# Reshaping a minibinder against an Immunity protein 63 domain

An arginine stood out at this site: perched on a helix of the target, it formed hydrogen bonds directly with the binder's backbone. The target was an Immunity protein 63 domain-containing protein from Actinomycetes, possibly a single domain of it, and its partner was a 73-residue minibinder.

Target sequence: MMTGFVDEIEATIGRILSDRGLVLIETFDGSDSGGRKLNVAYFANSECKIQIYYWAREAETNCMIGLPDAPNEFGLLSKSKKWQFLTRFVKKPDLPLAEIAEQARLELVSFANPLEWVGDRIDRFYDVALAGMKKRYGG

Starting binder: GIEYSEEMVQNVPEDMTEEELRELVRLFVKEVMAGRAPKYISEEFLQAVYDYLSEEYGVDAFLVVLRRFPKLQ

Backbone model:
């Protein structure tokens, strides 16, 4: 198994996670339906879960938020809406689509390590995402 | 419902209803996530994909799809 993905998460953004009481609760180290590598690490506190994934098919490192009842499954391919990107409830920028895309590209490449970018998403958007998840999907 | 066609996402039919367009976007996203993305899509359709994904999943979901179409960046 690749023991490095969780180690890389902890080394890169462990403080961002621990500052929010997020502790590792489960890992998946396997393959998507096409045989390509998929790593998912699930973190939780009393209010939510965060999944952090690397998906080799897309060369994508990213994260999603769910309420505590979200099933531990790869959220991007989940049929439910229980996993959302942290920007789900952020107001859409009042910009042309091309500028939104370019700003996002520049932001991503400004980080040497995609996990640093994930840390930045959590640091900036965790509170808004959690509030939005509770309002939209909370009981 | 409509059936997915690469021709539709490359050249959106003029008479497509808003509901049909949203369904086309949903089917397209399913194809992309399955690894069967078309070579390109029209700018009109890209806007529809953004509207759908940003509403349903947030802006970051759109960026996942956009990586499959680097010429649109």
């Amino acid at each position: 198994m690749m023991t490095g993905f969780v180690d890389e998460i902890e080394a890169t953004i462990g403080r961002i996670l621990s500052d929010r009481g997020l502790v590792l609760i489960e890992t998946f180290d396997g393959s998507d339906s096409g045989g390509r590598k998929l790593n998912v690490a699930y973190f939780a506190n009393s209010e939510c879960k965060i999944q952090i994934y690397y998906w080799a098919r897309e060369a994508e490192t990213n994260c999603m938020i769910g309420l505590p009842d979200a099933p531990n499954e790869f959220g991007l391919l989940s049929k439910s809406k229980k996993w959302q990107f942290l920007t789900r409830f952020v107001k859409k920028p009042d910009l042309p689509l091309a500028e939104i895309a370019e700003q996002a590209r520049l932001e991503l490449v400004s980080f040497a390590n995609p996990l640093e970018w994930v840390g930045d998403r959590i640091d900036r958007f965790y509170d808004v995402a959690l509030a939005g998840m509770k309002k939209r999907y909370g009981g | 419902g409509i059936e997915y066609s690469e021709e539709m996402v490359q050249n959106v039919p003029e008479d497509m209803t808003e509901e049909e367009l949203r369904e086309l976007v949903r089917l397209f996203v399913k194809e992309v996530m399955a690894g069967r993305a078309p070579k390109y899509i029209s700018e009109e359709f890209l806007q529809a994909v953004y509207d759908y994904l940003s509403e349903e999943y947030g802006v970051d979901a759109f960026l996942v799809v956009l990586r499959r179409f680097p010429k649109l960046q």

All structures here were predicted, and each change's effect was inferred from the computed interface, not measured.

That arginine, Arg57, met the binder's second helix, as did the target's Trp55, Leu76 and Leu77. The third helix ran past the target's Arg88, Lys92 and Leu97, and the fourth lay against its Phe85, Glu58 and Glu60. Each mutant was compared with its parent, the best design so far, and changes were carried forward only if it ranked better.

## Tyr57Ile

The first mutant, Tyr57Ile, scored far below the parent. This third-helix tyrosine had only brushed the target's Gln84, Phe85 and Arg88, yet with isoleucine the binder could not be placed reliably. Such light contacts did not explain so large a drop.

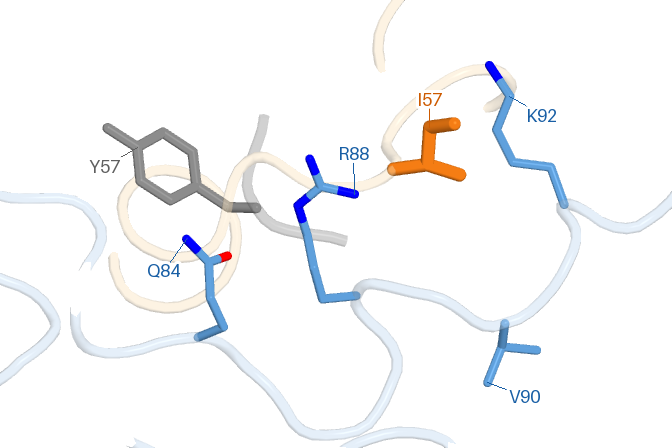
Tyr57Ile laid onto the parent's pose, with the old side chain gray, the new one orange, and target residues Gln84, Arg88, Val90 and Lys92 blue. Here and below, any dashes link polar atoms that lie close in one sampled model; the text follows the consensus of the predictions, so the two can differ.

## Tyr57Arg and Asp60Leu

Combining Tyr57Arg with Asp60Leu ranked worse than the parent. Asp60, on the binder's fourth helix, had rested against the target's Phe85 and Thr87, with a backbone hydrogen bond to Thr87 and a salt bridge to Arg121. Leucine could not supply that charge, but the mutant's pose was uncertain and either change might have been responsible.

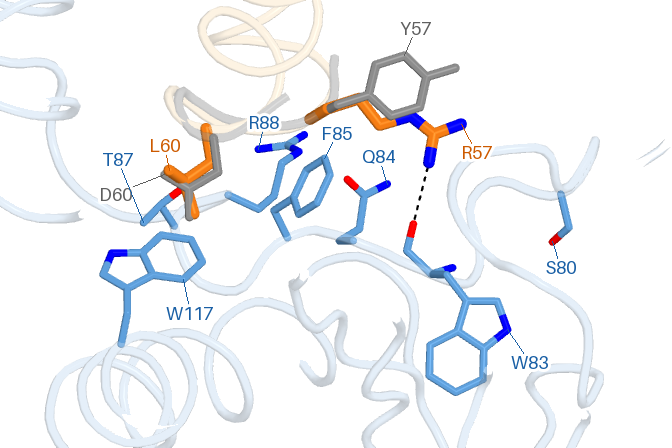
Tyr57Arg and Asp60Leu among target residues including Gln84, Phe85, Thr87 and Arg88.

## Leu46Phe and Arg67Leu

The mutant carrying Leu46Phe and Arg67Leu ranked far worse. In the parent, Leu46 on the third helix lay against the target's Leu97, while Arg67 on the fourth paired with the target's Glu60. No dependable complex emerged, leaving both crowding by the ring and loss of the salt bridge as possible causes.

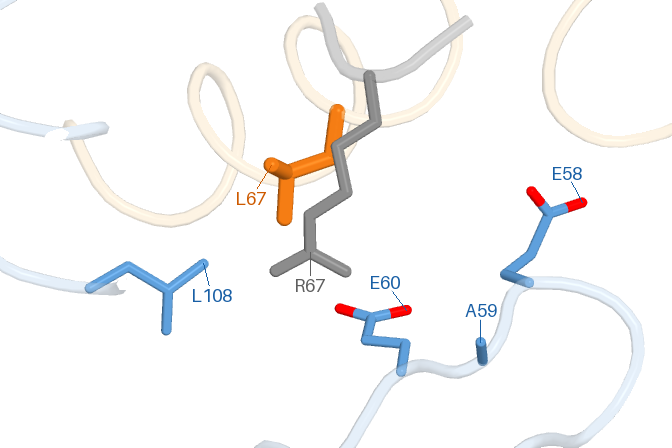
Arg67Leu beside the target's Glu58, Ala59, Glu60 and Leu108.

## Val32Glu and Leu63Met

With Val32Glu and Leu63Met, the design scored below the parent. The binder's Val32 had made a backbone hydrogen bond to the target's Arg57, and its Leu63 had covered the target's Ala104. The new arrangement was unclear, so the effects of an added charge and a more flexible side chain could not be separated.

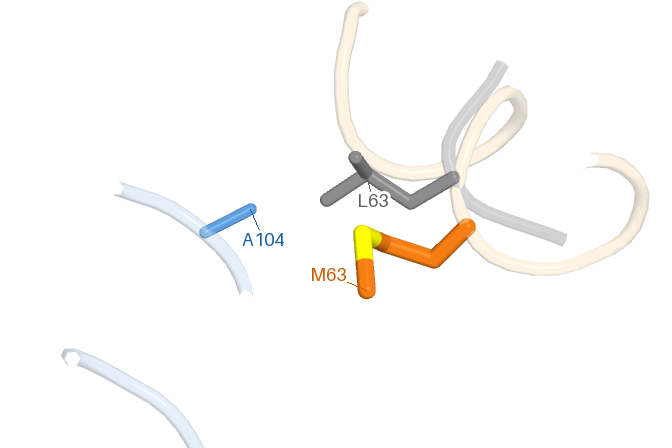
Leu63Met next to the target's Ala104.

## Tyr50Arg

Tyr50Arg scored far below the parent. The tyrosine had extended from the third helix onto the target's Lys92, Leu97 and Ile100, and its replacement left no trustworthy pose. Arginine probably suited this patch poorly, bringing positive charge to nonpolar side chains and a lysine.

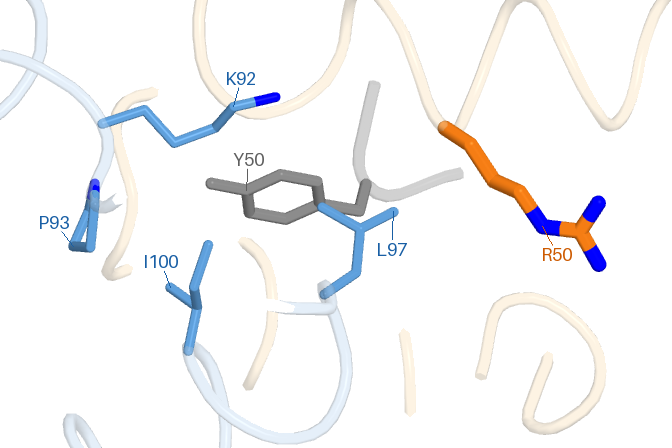
Tyr50Arg with the target's Lys92, Pro93, Leu97 and Ile100.

## Arg67Met

On its own, Arg67Met ranked worse than the parent. Methionine kept much of arginine's length but lacked the charge needed to pair with the target's Glu60. The prediction settled on no clear placement, though the result suggested that this acidic edge preferred a polar partner.

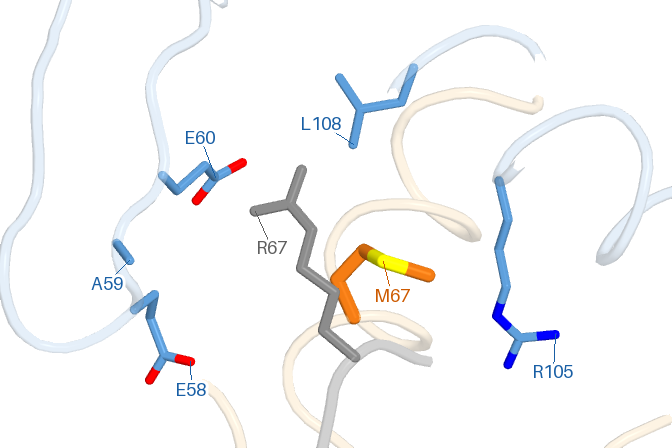
Arg67Met near the target's Glu58, Glu60, Arg105 and Leu108.

## Ala34Lys and Asp51Glu

Together, Ala34Lys and Asp51Glu scored about level with the parent and were not kept. Before and after, binder position 34 only grazed the target's Arg57, and position 51 its Lys92. Both seemed peripheral enough to tolerate these replacements.

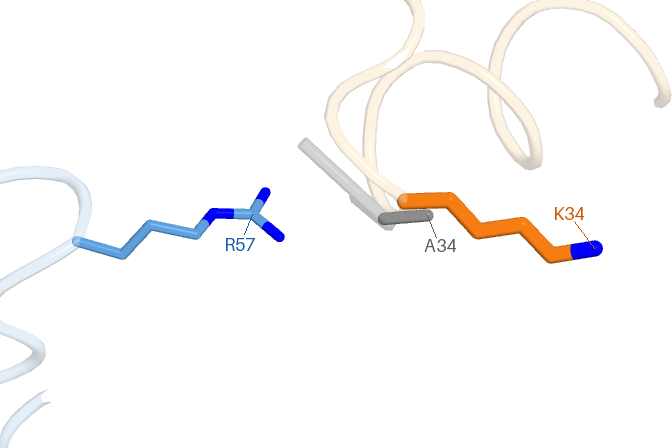
Ala34Lys beside the target's Arg57.

## Tyr57Leu

The Tyr57Leu mutant ranked worse. Like tyrosine, leucine made only glancing contact with the target's Gln84, Phe85 and Arg88, so the contacts offered no explanation. The drop was smaller than with isoleucine, perhaps because leucine fitted a helix more readily, but neither matched the aromatic residue.

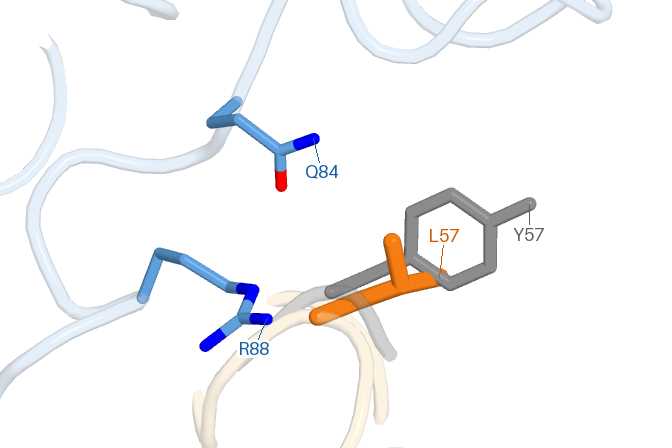
Tyr57Leu with the target's Gln84 and Arg88.

## Glu55Asp and Glu56Arg

Glu55Asp paired with Glu56Arg scored far below the parent. Both third-helix glutamates had made backbone hydrogen bonds to the target's Arg88, and Glu56 had formed a salt bridge with its Lys81. Reversing a charge beside these basic residues was a plausible cause, although the mutant's position was unresolved and the shorter Asp55 could also have mattered.

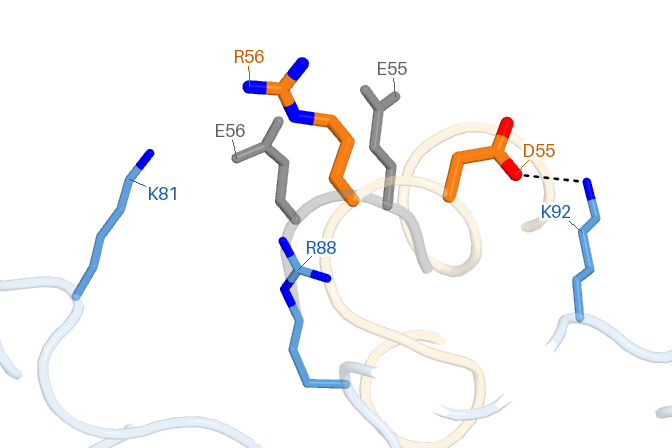
Glu55Asp and Glu56Arg near the target's Lys81, Arg88 and Lys92.

## Gly58Met

The single change Gly58Met ranked far worse. The glycine sat in the loop between the binder's third and fourth helices, just skimming the target's Thr87 and Arg88. Methionine yielded no convincing complex, possibly because the turn needed glycine's small size or unusual backbone angles.

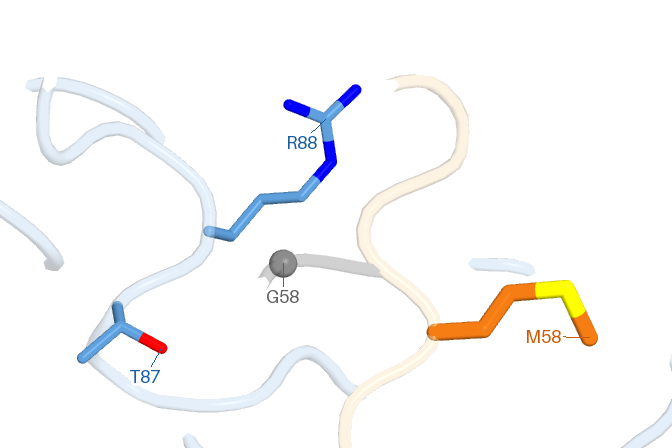
Gly58Met laid onto the parent's pose, by the target's Thr87 and Arg88.

## Ser54Asn and Glu56Met

A mutant with Ser54Asn and Glu56Met scored far below the parent. The binder's Ser54 had leaned on the target's Lys92 and hydrogen-bonded to it, while Glu56 had paired with the target's Lys81. The new contacts were too uncertain to read. Both mutants that removed the Glu56 charge fared poorly, but neither isolated that change.

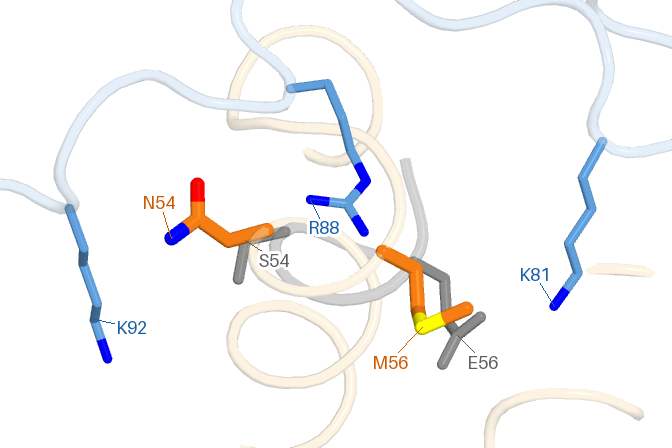
Ser54Asn and Glu56Met with the target's Lys81, Arg88 and Lys92.

## Met33Glu

Met33Glu ranked better and became the new parent. Methionine, on the second helix, had nestled against the target's Trp55, Leu76 and Leu77. Glutamate kept the backbone hydrogen bond to the target's Arg57, lay against its Gly75, and hydrogen-bonded to the backbone of Leu76 and Ser78 and to the Ser78 side chain.

The likely lesson was that this greasy-looking stretch also offered backbone amides and a hydroxyl, which a carboxylate could engage far more readily than methionine. Elsewhere, the binder's Val29 and Tyr57 settled onto the target's Leu77, while its Ser54 lost the hydrogen bond to Lys92 and its Arg67 lost the salt bridge to Glu60.

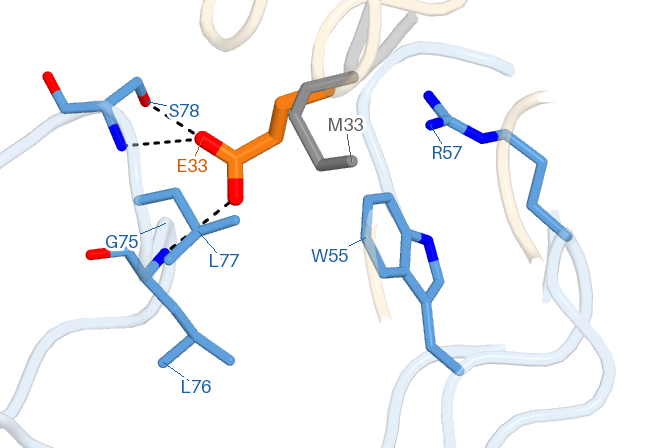
Met33Glu amid the target's Trp55, Arg57, Gly75, Leu76, Leu77 and Ser78.

## Arg67Trp

Against this new parent, Arg67Trp ranked far worse. Arg67 now only skirted the target's Glu58 and Leu108, so a broken salt bridge could not account for the result. Tryptophan gave no reliable placement. Since leucine and methionine had also appeared here in poorer mutants, the position seemed to favor arginine's charge or flexible hydrogen bonding.

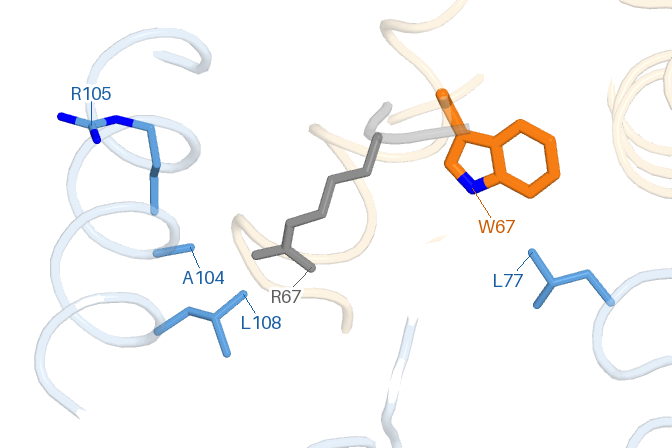
Arg67Trp laid onto the parent's pose, with the target's Leu77, Ala104, Arg105 and Leu108.

## Ala61Gly and Leu63Pro

With Ala61Gly and Leu63Pro, the binder scored far below the parent. Its Ala61 had touched the target's Phe85, and its Leu63 the target's Ala104. The mutant could not be positioned with confidence. Glycine's flexibility or proline's missing amide hydrogen could each have unsettled the fourth helix.

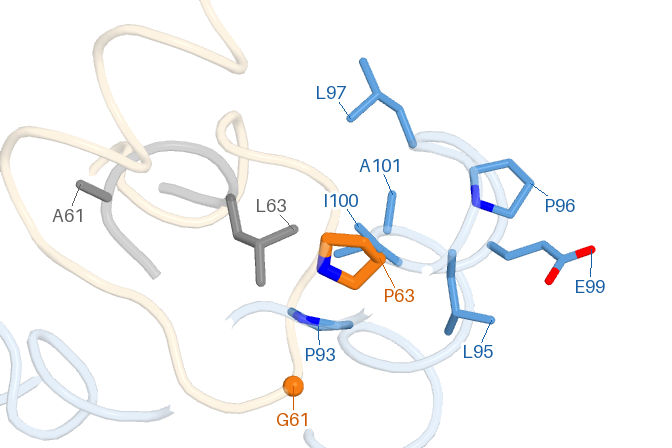
Ala61Gly and Leu63Pro laid onto the parent's pose, with target residues including Leu97, Ile100 and Ala101.

## Ser5Asp and Pro70Lys

Ser5Asp with Pro70Lys scored far above the parent, and both were carried forward alongside Met33Glu. Neither position held a steady contact with the target, before or after. However, the binder's Arg67 gained a hydrogen bond to the backbone of the target's Glu58, and its Lys71 came to rest on that same glutamate. The binder's Val29 and Glu33 gave up packing against Leu77 and Gly75, respectively.

Removing proline may have regularized the end of the fourth helix and presented its neighbors better. That remained an inference, since Ser5Asp, in a loop near the binder's amino terminus, arrived at the same time.

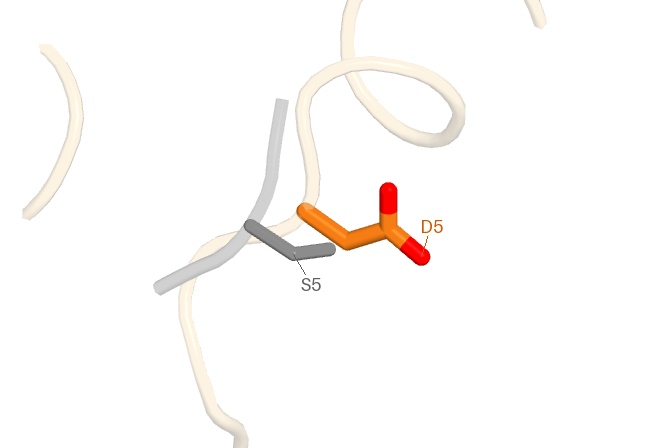
Ser5Asp, with no target residue close enough to be drawn.

## Glu55Arg

Glu55Arg ranked worse than the updated parent. The backbone hydrogen bond to the target's Arg88 survived, but a positive side chain was probably less welcome near Arg88 and Lys92. Farther away, the binder's Lys30 left the target's Ser78 and its Val29 returned to Leu77. The binder's Glu33 stopped packing against Leu76 and shifted a hydrogen bond from the backbone of Leu77 to that of Leu76.

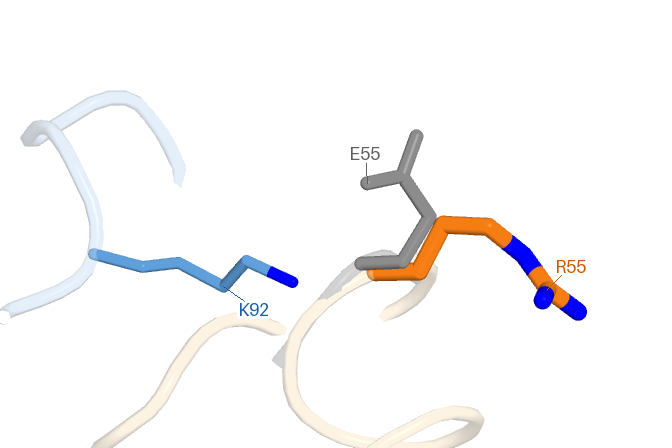
Glu55Arg beside the target's Lys92.

## Glu33Val and Glu55Asp

The mutant combining Glu33Val and Glu55Asp scored far below the parent. Glu33 had lain against the target's Leu76 and Leu77 and hydrogen-bonded with Arg57, Leu77 and Ser78, whereas valine scarcely reached Arg57 and Leu77. The binder's Lys30 and Val32 also lost their holds on Ser78 and Arg57.

Asp55 kept the backbone bond to the target's Arg88 and added a salt bridge to Lys92. The binder's Arg67 traded its bond to the Glu58 backbone for a salt bridge with Glu60, and its Arg68 paired with Glu58 but approached the like-charged Arg57. Losing the Glu33 network probably outweighed these new bridges, although Glu55Asp appeared only in poorly ranked pairs and could have contributed.

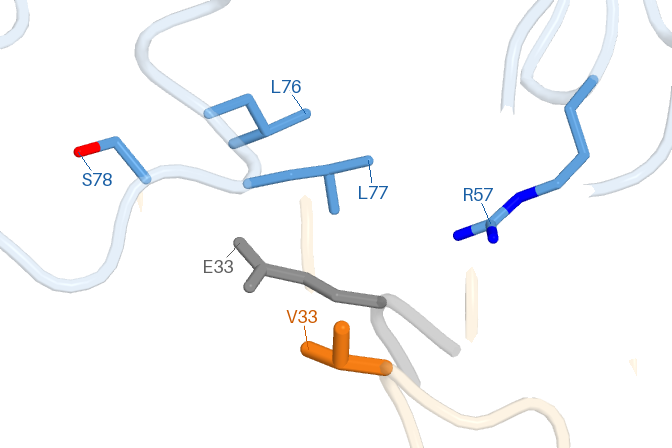
Glu33Val with the target's Arg57, Leu76, Leu77 and Ser78.

## Ser5Asp, Met33Glu and Pro70Lys together

The best design carried Ser5Asp, Met33Glu and Pro70Lys. It ranked far better than the start, and its interface was confidently predicted.

Final binder: GIEYDEEMVQNVPEDMTEEELRELVRLFVKEVEAGRAPKYISEEFLQAVYDYLSEEYGVDAFLVVLRRFKKLQ

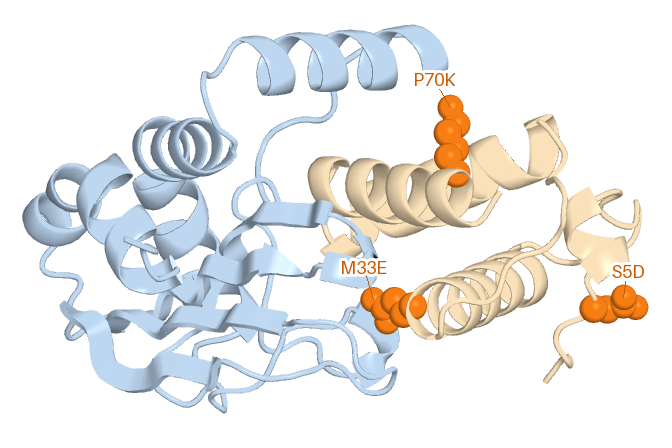
The whole final complex, with the target pale blue, the binder pale orange and the side chains changed from the start as orange spheres.

So what did this target want? On the binder's second helix, the predictions favored glutamate at position 33 to accept hydrogen bonds around the target's Leu77 and Ser78, with the backbone at 32 and 33 holding Arg57. On the third, they favored tyrosines at 50 and 57 and glutamate at 55, probably also at 56, followed by glycine at 58.

Nonpolar residues at binder positions 46, 62 and 63 covered the target helix from Leu97 to Ala104, and the binder's Asp60 paired with Arg121, though none was tested alone. The binder's Arg67 and Arg68 met the target's acidic edge, and lysine in place of Pro70 was favored in company with Asp5.

The predictions disfavored arginine facing the target's basic patch around Arg88 and Lys92, hydrophobic replacements at binder position 67, bulk in the glycine turn, and helix-breaking residues in the fourth helix.